The target was a DUF4387 domain-containing protein.

Target sequence: MVKLKDIVKIVRSKNAGPFKLTIDLFFDDKDKYLLVKNSKTITKRKIAKIYRIPEENVEGIFFVDNVLGIKITIIKKTASDEIYATDVYGAQQHIPIMDLTIQP

Starting nanobody, numbered sequentially along the chain: QVQLVESGGGLVQAGDSLRLSCAASGRTDYILRMGWFRQAPGKERERVASILPVNDKTDYADSVKGRFTISRDNAKRTLYLQMNTLKPEDTAVYYCAAKDIYLNWYWGQGTQVTVSS

Co-folded model of the target and the binder:
């Protein structure tokens, strides 16, 4: 079983102000990117389940073909409400997504 | 570890059709791209056609577009190249190839296609 962590090149996350988290995924090969883009690996429903939030709080999933990148934007309840409150930039908040299974 | 075996090559006349087959075995569930390449004597190997297993999107070299069709049968683990309206310049050894998720390429032994005028 192939997981997202096995094929992604760079994964990072960052707080975008007090109420948003962005997660960026970058791939080093076009075919790896297309596998993730064209499978059901990353969906609003799956992201919402992992982060235990309403699906409408997954603001967007954007596929940027020219850089082989995926941007996920999540709306947080409050700045003080997270288990990651000590993470100033939200740099570790991407860890839950890394176990997503690639579905052919 | 993917093993590829081509078949279907031969001697034909210009204008004829020929279908190449490539049987795949081993860890085929981790393949990102499959394709056909060819190499004529004294020339560099060139891409002929490729296919993405995830959505069956295909791509062709300009020299074969409209004449050759790549396809696959997932149940049989077989890749095909249908070659129509063959020309003498299509004469080459044809290779089946696959790229896995680790970016390793696997190659078959090749099958000779010879097109006489």
């Amino acid at each position: 079983m192939v997981k997202l962590k096995d094929i992604v090149k760079i994964v990072r996350s960052k707080n975008a102000g007090p109420f948003k988290l962005t997660i960026d995924l970058f791939f080093d090969d076009k075919d790896k990117y297309l596998l993730v883009k064209n499978s059901k690996t990353i969906t609003k429903r799956k992201i919402a389940k992992i982060y235990r939030i309403p699906e409408e709080n997954v603001e967007g999933i954007f596929f940027v073909d020219n850089v082989l990148g995926i941007k996920i934007t999540i709306i947080k309840k409050t700045a003080s409400d997270e288990i990651y409150a000590t993470d100033v930039y939200g740099a570790q908040q991407h860890i839950p997504i890394m176990d997503l299974t690639i579905q052919p | 570890q993917v093993q590829l075996v081509e078949s279907g090559g031969g001697l034909v006349q210009a204008g004829d059709s020929l279908r190449l087959s490539c049987a795949a075995s081993g860890r085929t569930d981790y393949i990102l791209r499959m394709g056909w390449f060819r190499q004529a004597p004294g020339k560099e190997r060139e891409r002929v056609a490729s296919i993405l297993p995830v959505n069956d999107k295909t791509d062709y070299a300009d020299s074969v577009k409209g004449r050759f069709t790549i396809s696959r049968d997932n149940a049989k683990r077989t890749l095909y190249l249908q070659m129509n309206t063959l020309k003498p310049e299509d004469t080459a050894v044809y290779y089946c190839a696959a790229k896995d998720i680790y970016l390793n390429w696997y190659w078959g032994q090749g099958t000779q296609v010879t097109v006489s005028s």

All structures and binding outcomes here were computed, not measured.

Trial 1 made three swaps in the binder: Y30→W and L32→G in CDR1, and V54→I in CDR2. On the target, Y30 had touched V2, L32 had rested against the helical residues D31, K32 and L35, and V54 had met L35 and N38. The variant ranked far worse than the start, and the model could not place it reliably. Glycine removes a side chain that reached three target residues, a plausible cost, though either enlargement may also have hurt.

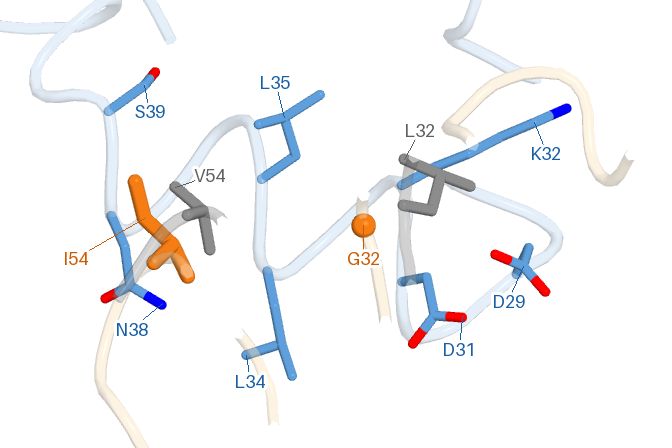
V54→I and L32→G near target D31, K32, L35 and N38, with old side chains gray, new ones orange and target residues blue. Dashes in these pictures mark polar contacts in a single prediction; the text counts only contacts that most of the models share.

Trial 2 combined L32→Q, R33→N and, in CDR3, L103→M. Binder R33 had formed a salt bridge with target D31, while L103 lay against target D29 and K32. Predicted affinity was far lower, with no dependable complex. Asparagine lacks the charge for that bridge, and polar glutamine probably suits target L35 less than leucine does.

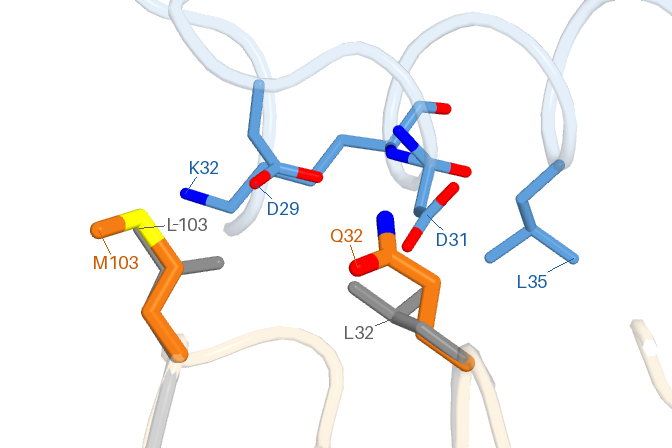
L103→M and L32→Q, overlaid on the earlier pose, near target D29, D31, K32 and L35.

Trial 3 introduced L32→T and two CDR2 swaps, L52→N and N55→H. Binder L32 and L52 had covered the target's L35 and L34 respectively, and N55 had grazed its N38. This design scored far below the start and had no trustworthy pose. Making both leucines polar probably weakened the hydrophobic contact with the helix.

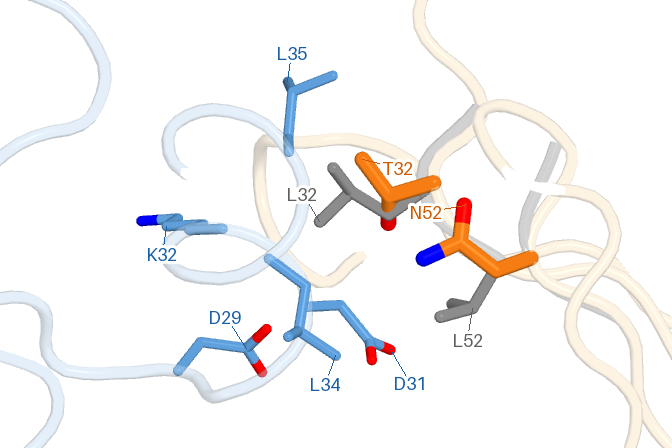
L32→T and L52→N, overlaid on the earlier pose, near target D31, K32, L34 and L35.

Trial 4 made D29→S in CDR1 and Y102→N in CDR3, replacing binder residues that had no consistent contact with the target. It ranked better, and both swaps were carried forward. Neither new residue engaged the target, and binder I101 lost touch with target V2, so the contacts do not explain the gain.

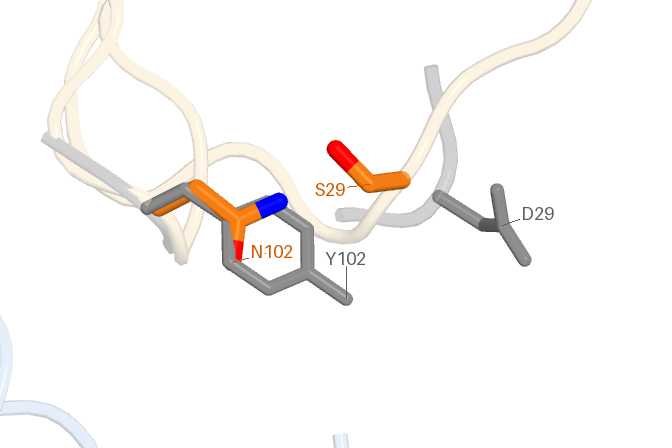
D29→S and Y102→N, with the old binder overlaid on the new pose and no target residue near enough to draw.

Trial 5 tested Y30→L, L32→F and I101→S. In the best design so far, Y30 touched target L35 and P104, L32 still met the target helix, and CDR3's I101 touched target I7. The variant was predicted to bind far more weakly, and its placement was uncertain. Phenylalanine may have been too bulky, or serine too small and polar for target I7.

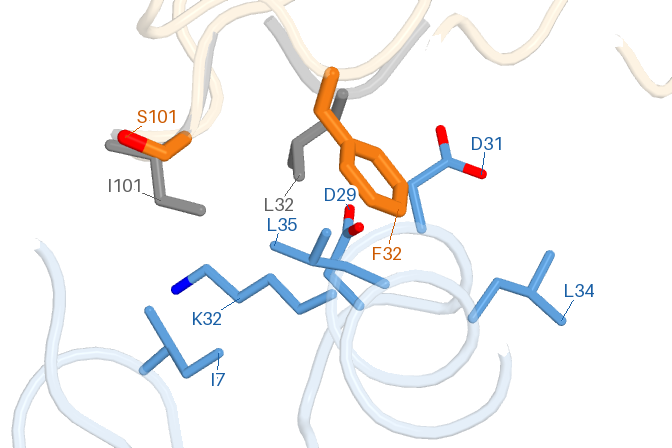
L32→F and I101→S, overlaid on the earlier pose, near target I7, D31, K32 and L35.

Trial 6 took Y30→L, again at the position beside target L35 and P104, together with M34→L and K57→T, both at binder positions without regular target contact. Predicted affinity was higher, and this became the best design so far. Binder L30 reached target V2 as well as L35 and P104, while K99 lost some close contact with target D31. Leucine plausibly fits that nonpolar cluster well, although the other two swaps may have contributed.

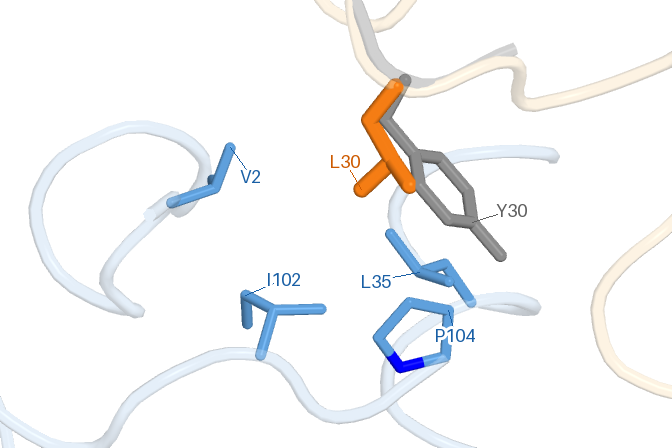
Y30→L among target V2, L35, I102 and P104.

Trial 7 brought together P53→V, N55→S and L103→A. Binder P53 had made no lasting contact, N55 now sat against target N38, and L103 lay along target D29 and K32. The design ranked about the same and was not kept. The smaller S55 and A103 only brushed their partners, and V53 stayed off the target. New contacts from binder L52 to target D31 and binder I101 to target V2 may have compensated.

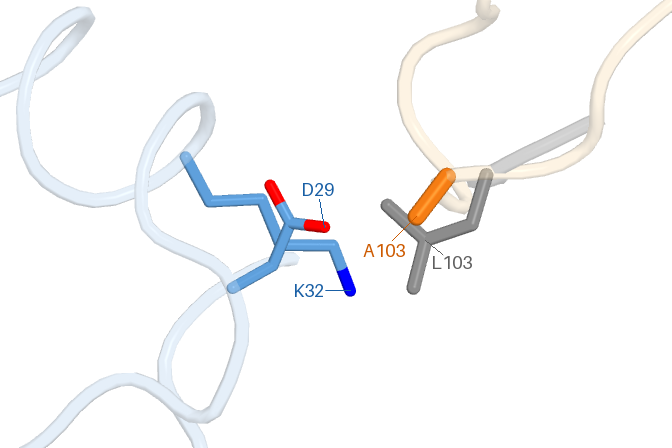
L103→A beside target D29 and K32.

Trial 8 used only N55→S and L103→A, shortening the side chains that faced target N38 and target D29 and K32. It scored level with the best design so far, which stayed in place. S55 held its contact and A103 made only a glancing one, while binder L30 and I101 picked up target I102 and V2 respectively. Leucine's bulk at 103 seemed dispensable, and omitting P53→V made little difference.

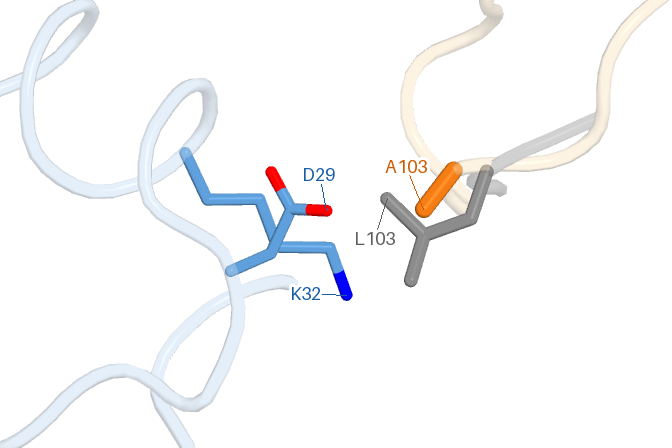
L103→A next to target D29 and K32.

Trial 9 made V54→I, I101→F and L103→W. On the target, V54 had touched L35, N38 and S39, I101 had touched I7, and L103 had touched D29 and K32. By the model, the variant was far less likely to bind, and no convincing pose emerged. All three swaps added bulk, so crowding is a reasonable guess.

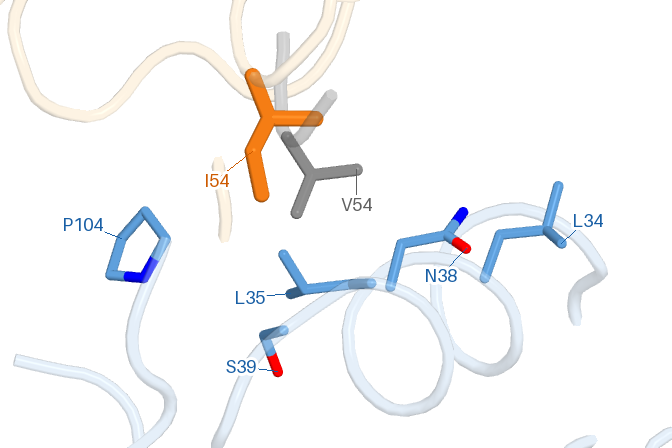
V54→I near target L35, N38 and S39.

Trial 10 combined L30→V, R33→Q and L52→V. Binder L30 had contacted target V2, L35 and P104, R33 had paired with target D31, and L52 had met target L34. It ranked far worse, with no reliable binding geometry. Neutral glutamine cannot form the salt bridge, and the valines offer less reach, so several losses may have added up.

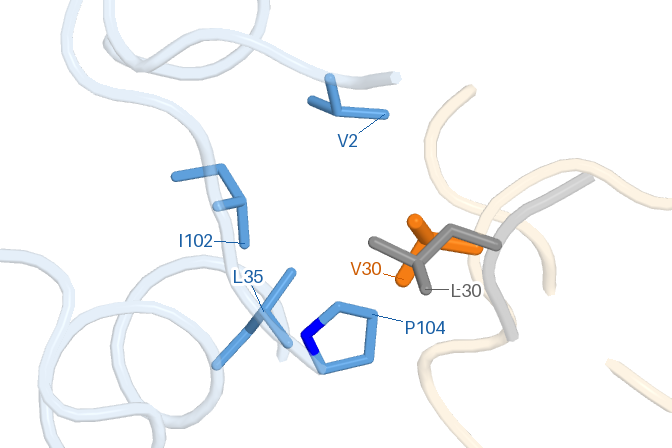
L30→V near target V2, L35 and P104.

Trial 11 tried L30→M, L32→I and L52→I, replacing the leucines that faced the target's V2 cluster, its D31–L35 stretch and its L34. The design was predicted to bind more weakly. Of their target partners, M30 kept only V2 and I32 only D31, whereas I52 retained L34. Binder K99 moved closer to target D31. All three replacements were hydrophobic, suggesting that shape mattered too, particularly for reaching target L35.

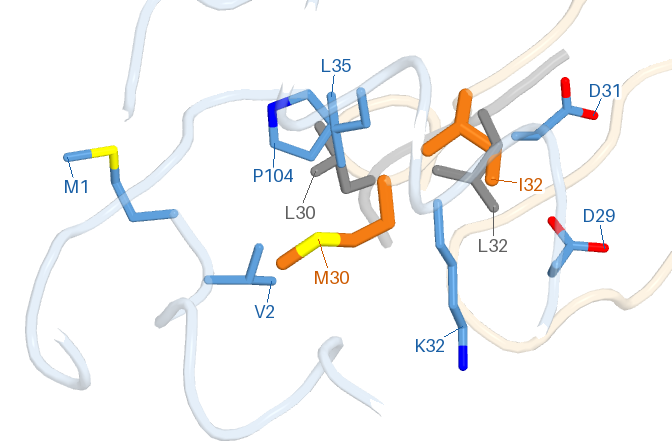
L32→I and L30→M near target V2, D31, K32, L35 and P104.

Trial 12 paired L32→W, at the position touching target D31, K32 and L35, with N55→F, at the one touching target N38. Predicted affinity was much lower, and the model settled on no credible arrangement. Tryptophan may not have fitted against the helix, and phenylalanine could not offer the hydrogen bonds that an asparagine neighbour prefers.

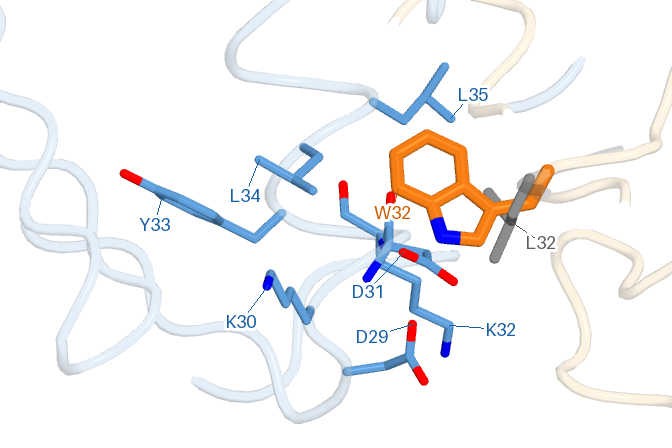
L32→W, overlaid on the earlier pose, near target D31, K32 and L35.

Trial 13 made L32→V and L103→R, changing the two binder leucines that shared target K32. It scored below the best design so far. V32 touched only target D31. R103 bridged to target D28 and touched D29, but put its positive charge near target K32. Binder R33 likewise came near target K30, and K99 drew closer to target D31. Repulsion and the lost helix contacts probably outweighed the new salt bridge.

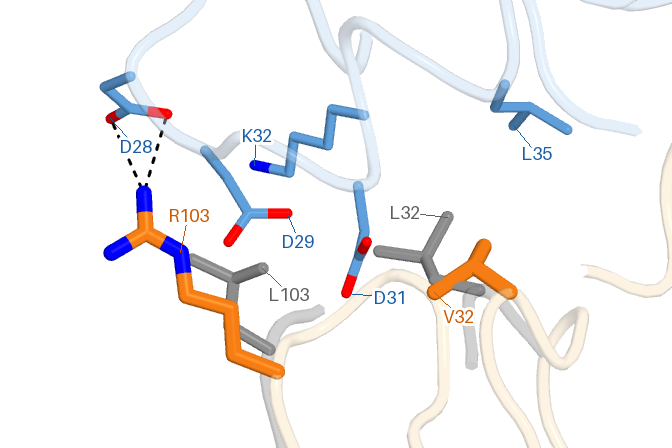
L103→R and L32→V near target D28, D29, D31, K32 and L35.

Trial 14 introduced L52→Y, V54→L and L103→M. On the target, the old residues had touched L34 (from 52), L35, N38 and S39 (from 54), and D29 and K32 (from 103). The variant ranked far worse. Y52 added a hydrogen bond to target D31, L54 traded target N38 for P104, and M103 kept its partners. However, binder L30, L32 and N55 lost target P104, K32 and N38 respectively. The larger CDR2 side chains may have nudged the binder out of position.

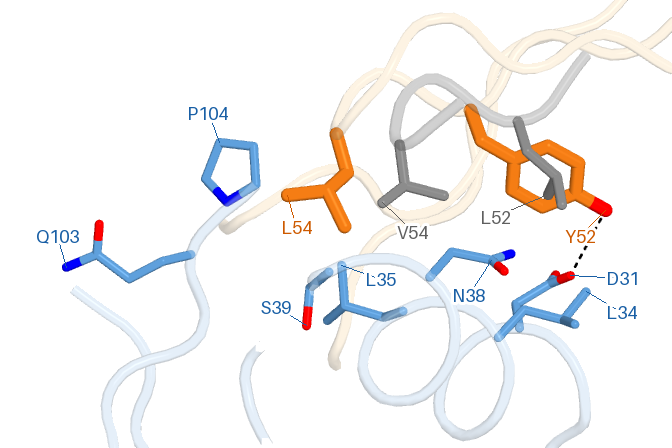
V54→L and L52→Y near target D31, L34, L35, N38 and P104.

Trial 15 tested R33→Y and N55→T, replacing the salt-bridge partner of target D31 and the neighbour of target N38. By the model, binding was far less likely, and the pose was unresolved. As with asparagine and glutamine at 33, the positive charge was gone, a likely cause that this pair of swaps could not isolate.

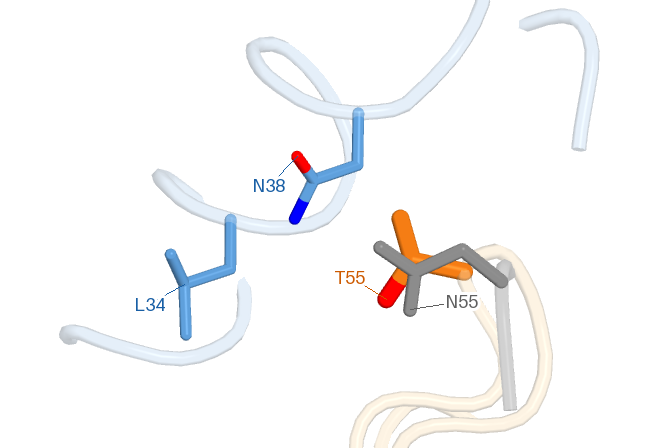
N55→T, overlaid on the earlier pose, near target L34 and N38.

Trial 16 combined N55→T, facing target N38, with L103→A, facing target D29 and K32. Predicted affinity was essentially unchanged, and neither swap was adopted. T55 kept its contact, A103 touched only lightly, and binder L30 and I101 again gained target I102 and V2. Threonine's acceptability here pointed to R33→Y as the likelier problem in trial 15.

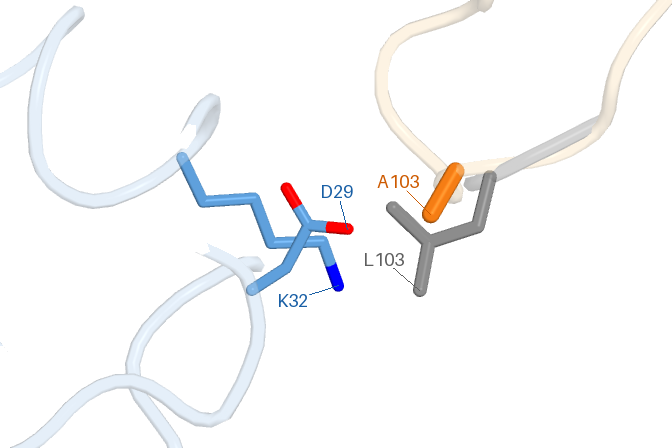
L103→A facing target D29 and K32.

Trial 17 made L30→Y, T57→E and N102→Y. Of these binder residues, only L30 had consistently touched the target, at V2, L35 and P104. The design ranked worse. Y30 met only target V2, and E57 and Y102 stayed clear, though binder K99 and I101 gained contact with target D31 and V2. This fitted a preference for leucine at 30, but the other two swaps could also have mattered.

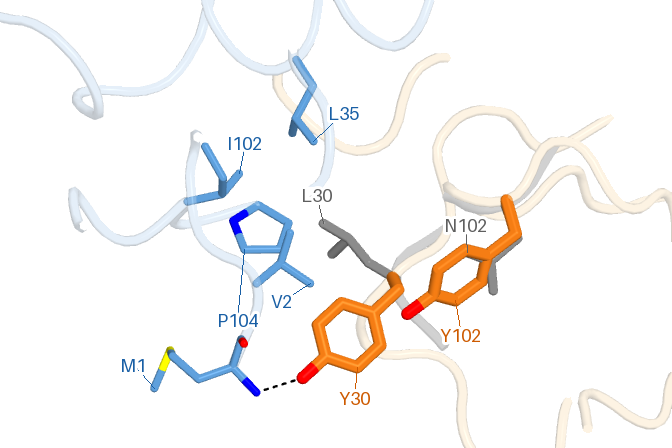
L30→Y and N102→Y, with target V2, L35 and P104 drawn.

Trial 18 paired L30→V with L52→M, at the positions covering the target's V2, L35 and P104 and its L34. It was predicted to bind more weakly. M52 still touched target L34, but V30 reached only V2, so valine was probably too short to span the cluster.

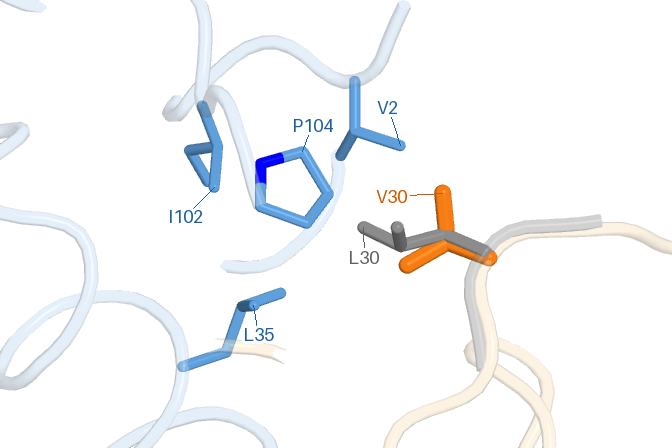
L30→V beside target V2, L35, I102 and P104.

The best design overall came from trial 6 and carried D29→S, Y30→L, M34→L, K57→T and Y102→N. It ranked far better than the start, with a moderately confident predicted interface.

Final sequence: QVQLVESGGGLVQAGDSLRLSCAASGRTSLILRLGWFRQAPGKERERVASILPVNDTTDYADSVKGRFTISRDNAKRTLYLQMNTLKPEDTAVYYCAAKDINLNWYWGQGTQVTVSS

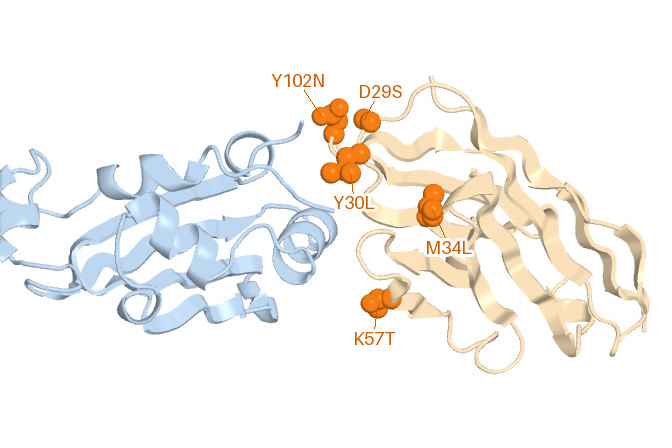
The final complex, with the target pale blue, the binder pale orange and side chains that differ from the start as orange spheres.

For this target, the predictions favor closely fitted aliphatic side chains next to a pair of positive charges. Binder L30 spans target V2, L35 and P104, and binder L32 lies along target D31, K32 and L35. Binder L52 covers target L34, V54 meets target L35, N38 and S39, and I101 reaches target I7. Binder R33 forms a salt bridge with target D31, and K99, never swapped, bridges to target D29 and D31. There is more latitude at binder 55, where asparagine, serine or threonine can face target N38, and at 103, where alanine served about as well as leucine.

The predictions argue against replacing binder L32, removing the charge at 33, enlarging 54 or 101, or adding a positive charge near target K32. Because every trial combined swaps, these preferences are inferences from recurring patterns.